Client: The target is a DUF3077 domain-containing protein from Rhizobium.

Target sequence: MNQLRLRVAIASRWRISPANCGDVFAAPNQRCQSMTDNTTADTDNEQQRLADLAEIGDVDLSQFVPGTFGCHEAMHTASLMLDMTDDHLLQHPAILADPEFYRLAGNVHEALFALYQAIGEKHLAD

Starting binder: MSEEYKKKRKEHLERKYKEKAEEKKEYEEDFEELKNADPDSADSKFILAGLQNMISLYDLVLEYNASSIKSLDQ

Modelled complex:
Amino acid sequence: MNQLRLRVAIASRWRISPANCGDVFAAPNQRCQSMTDNTTADTDNEQQRLADLAEIGDVDLSQFVPGTFGCHEAMHTASLMLDMTDDHLLQHPAILADPEFYRLAGNVHEALFALYQAIGEKHLAD
Amino acid sequence: MSEEYKKKRKEHLERKYKEKAEEKKEYEEDFEELKNADPDSADSKFILAGLQNMISLYDLVLEYNASSIKSLDQ
């Protein structure tokens, strides 16, 4: 059996086309227009990201770029979290009973869906 | 909680359970196929570890859904 073709076939089988993922993010020109001077929240988040990156040490990040199985793992973990949020948080009686909790749970779901789509758009690009 | 609501929610969760069990099975089949064909190369070891991580995550999801279904039978 051709092991290279098998590994590629497995990795390719778990891709999802951007059209099947629903909405995609806005075009770069719209993003640039809305984000030219946004520095404070992005700076804090970027500092935390870099600290977290330093903590993991000598991980081979080339195994986690879009198109790899490492990235597939991240994308489909997000998909499973979407399912759990939809099935168990948005349908939880405690969440349904409180308009603020339901709104907040909806925002969590929307953000997680945006993450899933962002990963999928890059992972499934040619 | 009404009996009609419990029935509809149980049917929904049973459908999701079956769907996730089928997805887990596909990962398990890919794991066994790669393990039997090429278990020792660095690329294969990385993919096998990722497949195992996905299988383990599906097990947690299936266990939680099964517990939720059982609680609706009360």

Consultant: All structures and binding effects here are computed predictions, not measurements.

Client: How would you categorise the binder substitutions E23F, E26R and L34I: affinity-enhancing, affinity-reducing or affinity-neutral?

Consultant: Affinity-neutral, by prediction. On the binder's first helix, F23 trades a glancing contact with target W14 for packing against P18 and H76, while R26 loses its contact with W14. I34 meets target L6 and I10 as leucine does. Gain and loss may cancel, and the starting binder remains the parent sequence.

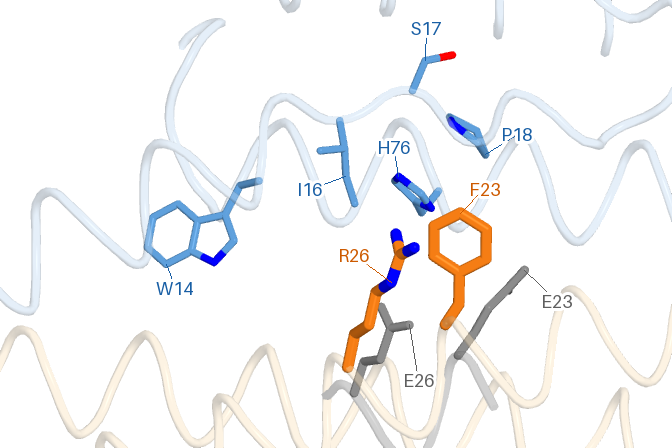
E23F and E26R near target W14, P18 and H76, with old side chains gray, new ones orange and target residues blue. The close-ups each come from a single predicted structure, whose polar contacts are dashed; the text goes by what most predictions agree on, which may be fewer bonds.

Client: Should K20A with N65Y be considered a gain-of-binding variant?

Consultant: No, it is predicted to lose binding, and no reliable pose emerges. Alanine cannot keep K20's salt bridge to target D83, and tyrosine may fit poorly where N65, on the second helix, hydrogen-bonds to target H88.

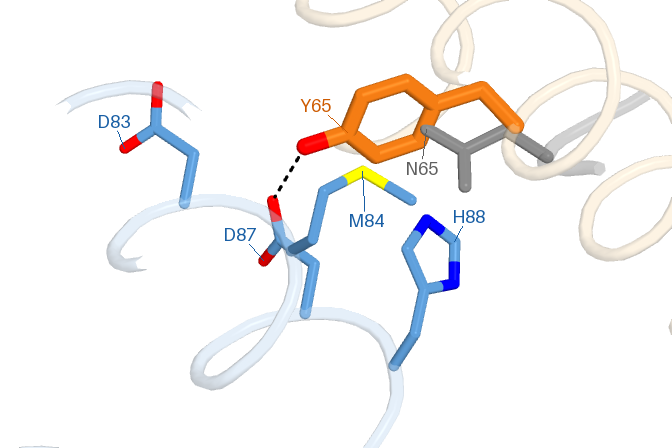
N65Y beside target D83, M84, D87 and H88.

Client: With Y64A and N65K, would the binder hold the target more firmly?

Consultant: Yes, more firmly in the model, and this becomes the parent sequence. K65 keeps the hydrogen bond to target H88 and adds salt bridges to D83 and D87, while A64 still packs against target M84 and H88. Binder S68 gains a bond to H88, though K20 loses its salt bridge. A positive charge plausibly suits this acidic patch, but either substitution could contribute.

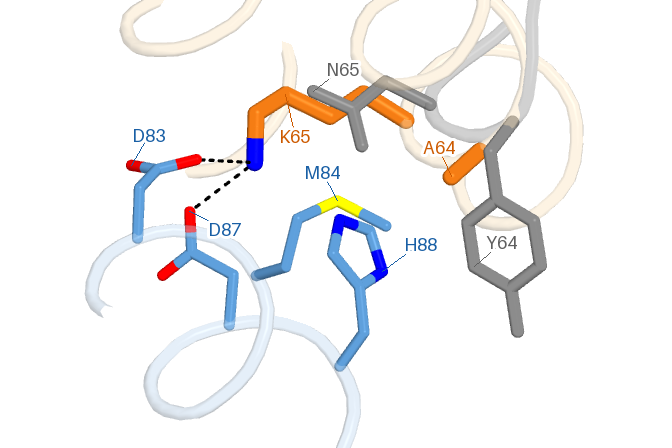
N65K and Y64A beside target D83, M84, D87 and H88.

Client: Which category fits L34R with S41T?

Consultant: Predicted affinity-neutral, so neither is kept. R34 gives up leucine's packing against target L6 and I10, and T41, in the binder's loop, loses serine's hydrogen bond to target Q3. Those contacts seem dispensable.

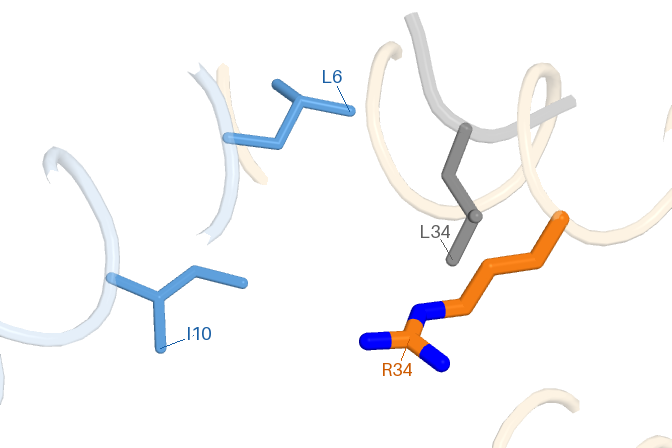
L34R near target L6 and I10.

Client: Is L13G with K16E a gain-of-binding variant?

Consultant: No, predicted binding falls sharply, with no dependable pose. In the parent sequence, L13 rests against target D87 and K16 pairs with D83 and D87. Glutamate probably repels those acids, while glycine removes packing and may loosen the first helix.

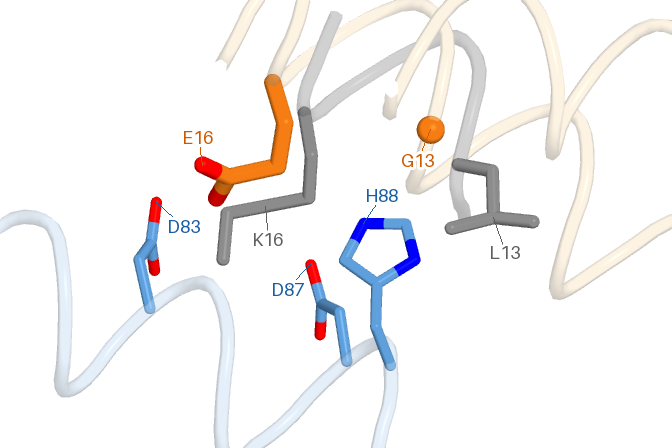
K16E and L13G near target D83, D87 and H88.

Client: Would E22K, G50T and S68E give a firmer hold?

Consultant: No, the expected hold is about the same, and the parent sequence stays. On the second helix, T50 packs against target F69 and E73, which glycine hardly reaches, yet brings no evident benefit. E68 preserves the hydrogen bond to target H88, and position 22 has no lasting contact either way.

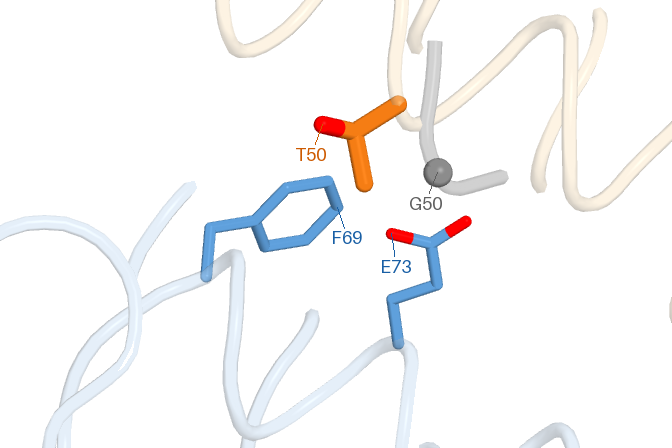
G50T beside target F69 and E73.

Client: How do you classify L13Q, D30E and A64L?

Consultant: Affinity-reducing, in the prediction. E30 retains the salt bridge to target R13 but loses aspartate's hydrogen bond to W14, perhaps because it is longer. Q13 only grazes target D87, where leucine packs, and L64 keeps alanine's partners. Binder K16 also loses its bridge to D87, so the cause may be shared.

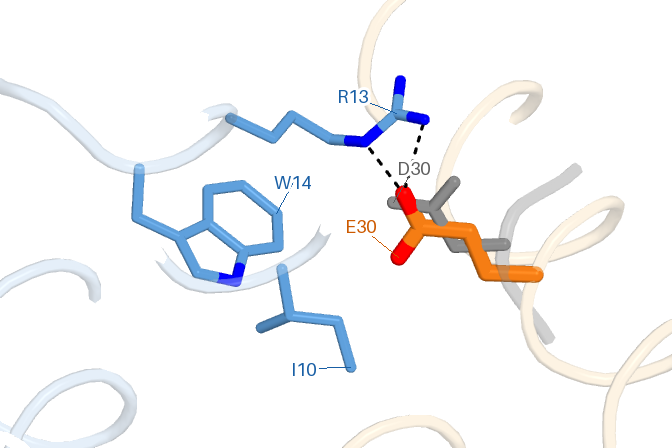
D30E beside target I10, R13 and W14.

Client: Does the variant with K20L and L57N gain binding?

Consultant: No, modelled binding is neutral, and neither is carried forward. Binder position 20 shifts from target D83 to the target's N20, and N57 largely withdraws from target T77 and L80. New packing by binder I47 and M54 may compensate.

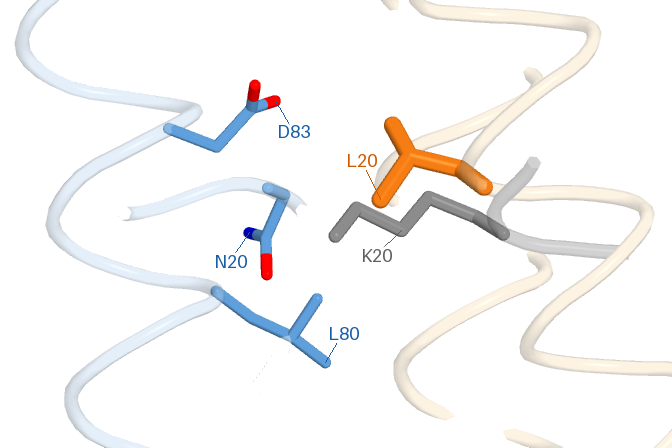
K20L near target N20, L80 and D83.

Client: Would the binder hold on more firmly with R9N, K20L and K65Y?

Consultant: No, far less firmly by prediction, and its placement is uncertain. At stake are R9's hydrogen bond to the backbone of target D87 and K65's salt bridges, which tyrosine cannot form. Since K20L is tolerated in the previous variant, the other two are likelier causes.

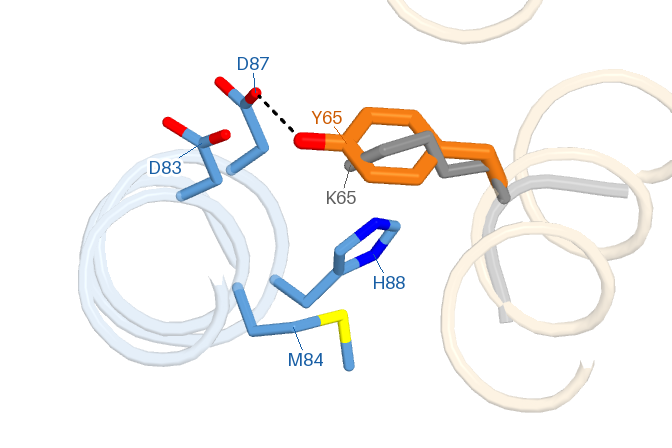
K65Y near target D83, M84, D87 and H88.

Client: Where do K20H and Y58D fall?

Consultant: Strongly affinity-enhancing, as computed, and both enter the parent sequence. H20 adds a hydrogen bond to target D83, where lysine only packs. D58 keeps the hydrogen bond to target H76 while shedding tyrosine's packing against H76 and L80. Binder E23 now bonds to H76 too, and binder F46 and M54 settle against target F69. Shorter polar side chains may allow a better fit, though the two effects cannot be separated.

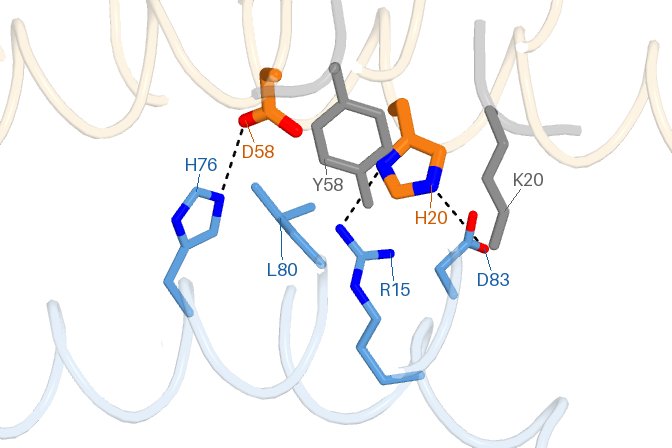
Y58D and K20H beside target H76, L80 and D83.

Client: Should L13M, E33Q and Q52K count as a gain-of-binding variant?

Consultant: Yes, it gains predicted binding and becomes the parent sequence. Flexible M13 reaches target H88 as well as leucine's partner D87. Q33 packs against target L6, where glutamate has no stable contact. Position 52 stays off the interface, so the added packing is a plausible but unproven explanation.

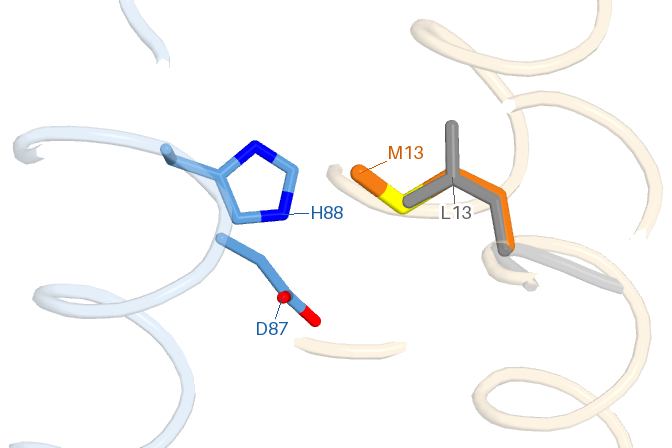
L13M near target D87 and H88, with the old binder laid onto the new pose.

Client: Would K16M, Q33G and G50E tighten the hold?

Consultant: No, the modelled hold is much weaker. M16 loses the salt bridge to target D83, and G33 loses contact with target L6. E50 adds packing but puts a negative charge close to target E73, probably causing repulsion.

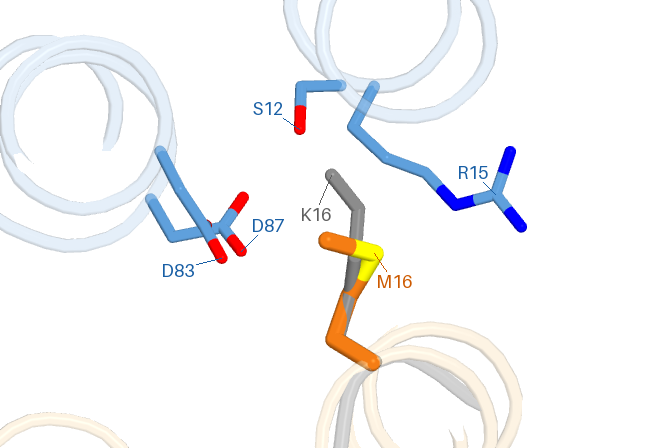
K16M near target D83 and D87, with the old binder laid onto the new pose.

Client: How would you categorise H20F, G50I and S68H?

Consultant: Predicted affinity-reducing. F20 replaces the hydrogen bond to target D83 with packing against L80 and D83. I50 presses more closely on target F69 and E73, as H68 does on target H88. Extra packing may not repay the lost polar bond.

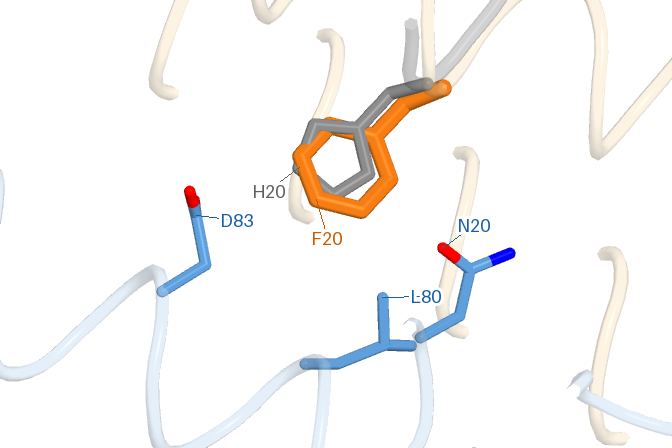
H20F beside target N20, L80 and D83.

Client: Does E23Q with A37R gain binding?

Consultant: No, it is expected to lose binding. Q23 touches target H76 without glutamate's hydrogen bond. R37 loses alanine's packing against target L6 and its backbone bond to Q3, suggesting that a long side chain fits poorly there.

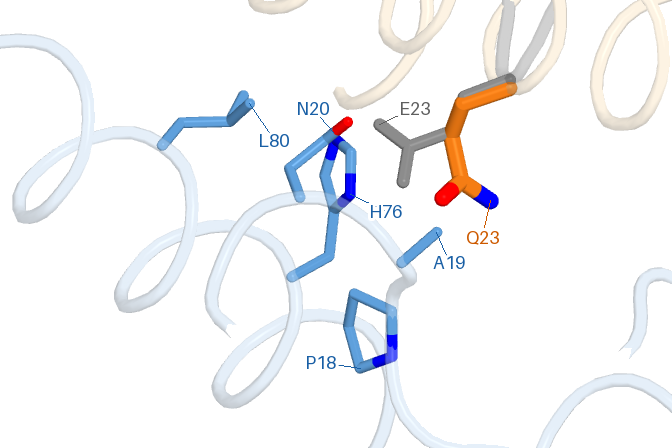
E23Q near target P18, H76 and L80.

Client: With M13T and D30F, would the binder hold more firmly?

Consultant: No, the prediction is a far weaker hold, without a trustworthy pose. Phenylalanine cannot reproduce D30's salt bridge to target R13 or its hydrogen bond to W14. Threonine may be too short to replace M13 against target D87 and H88.

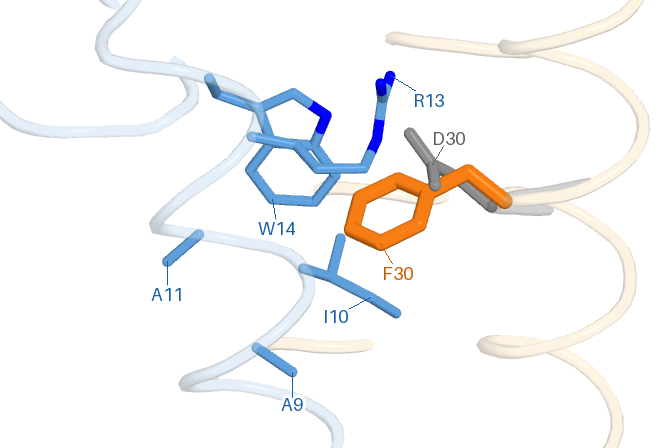
D30F near target I10, R13 and W14, with the variant laid onto the earlier design's pose.

Client: Which category suits K16A, G50L and K65T?

Consultant: Strongly affinity-reducing, in the model. Both lysines' salt bridges disappear, leaving A16 scarcely touching target D87 and T65 brushing target H88. Binder H20 and E23 lose their hydrogen bonds too. L50 adds packing against target F69 and E73, but the lost charge pairing probably dominates.

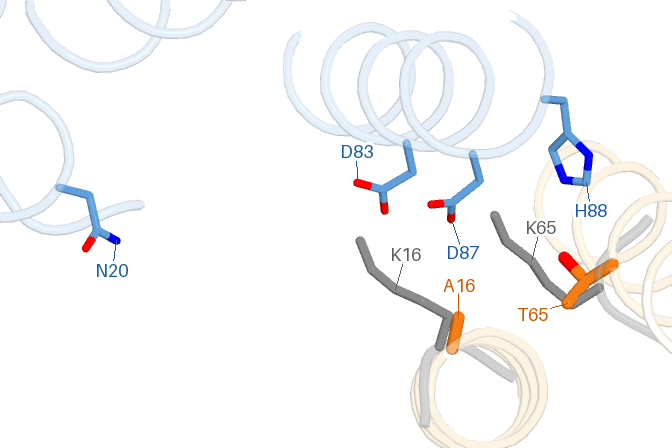
K65T and K16A near target D83, D87 and H88.

Client: Which design is best overall?

Consultant: The one carrying L13M, K20H, E33Q, Q52K, Y58D, Y64A and N65K. It is predicted to bind far better than the start, with a confidently modelled interface.

Final sequence: MSEEYKKKRKEHMERKYKEHAEEKKEYEEDFEQLKNADPDSADSKFILAGLKNMISLDDLVLEAKASSIKSLDQ

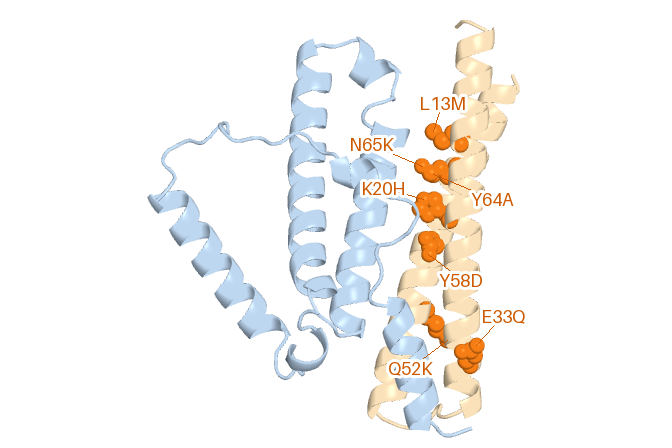
The final complex, with the target pale blue, the binder pale orange and side chains that differ from the start as orange spheres.

Client: What does this target want from a binder?

Consultant: The predictions favor lysines at binder positions 16 and 65, facing the target's acidic D83 and D87 patch, and aspartate at 30 for target R13 and W14. They also favor hydrogen-bonding side chains: H20 for target D83, and E23 and D58 for target H76. Hydrophobic binder residues F46, I47, L51 and M54 surround target F69, while M13 and A64 lie against target H88, and Q33 and A37 against target L6.

The predictions argue against removing either lysine, placing tyrosine at 65, enlarging residue 30 or putting an acid at 50 beside target E73. No variant with added bulk at 50 improves. Because the substitutions come in groups, each single-position preference remains an inference.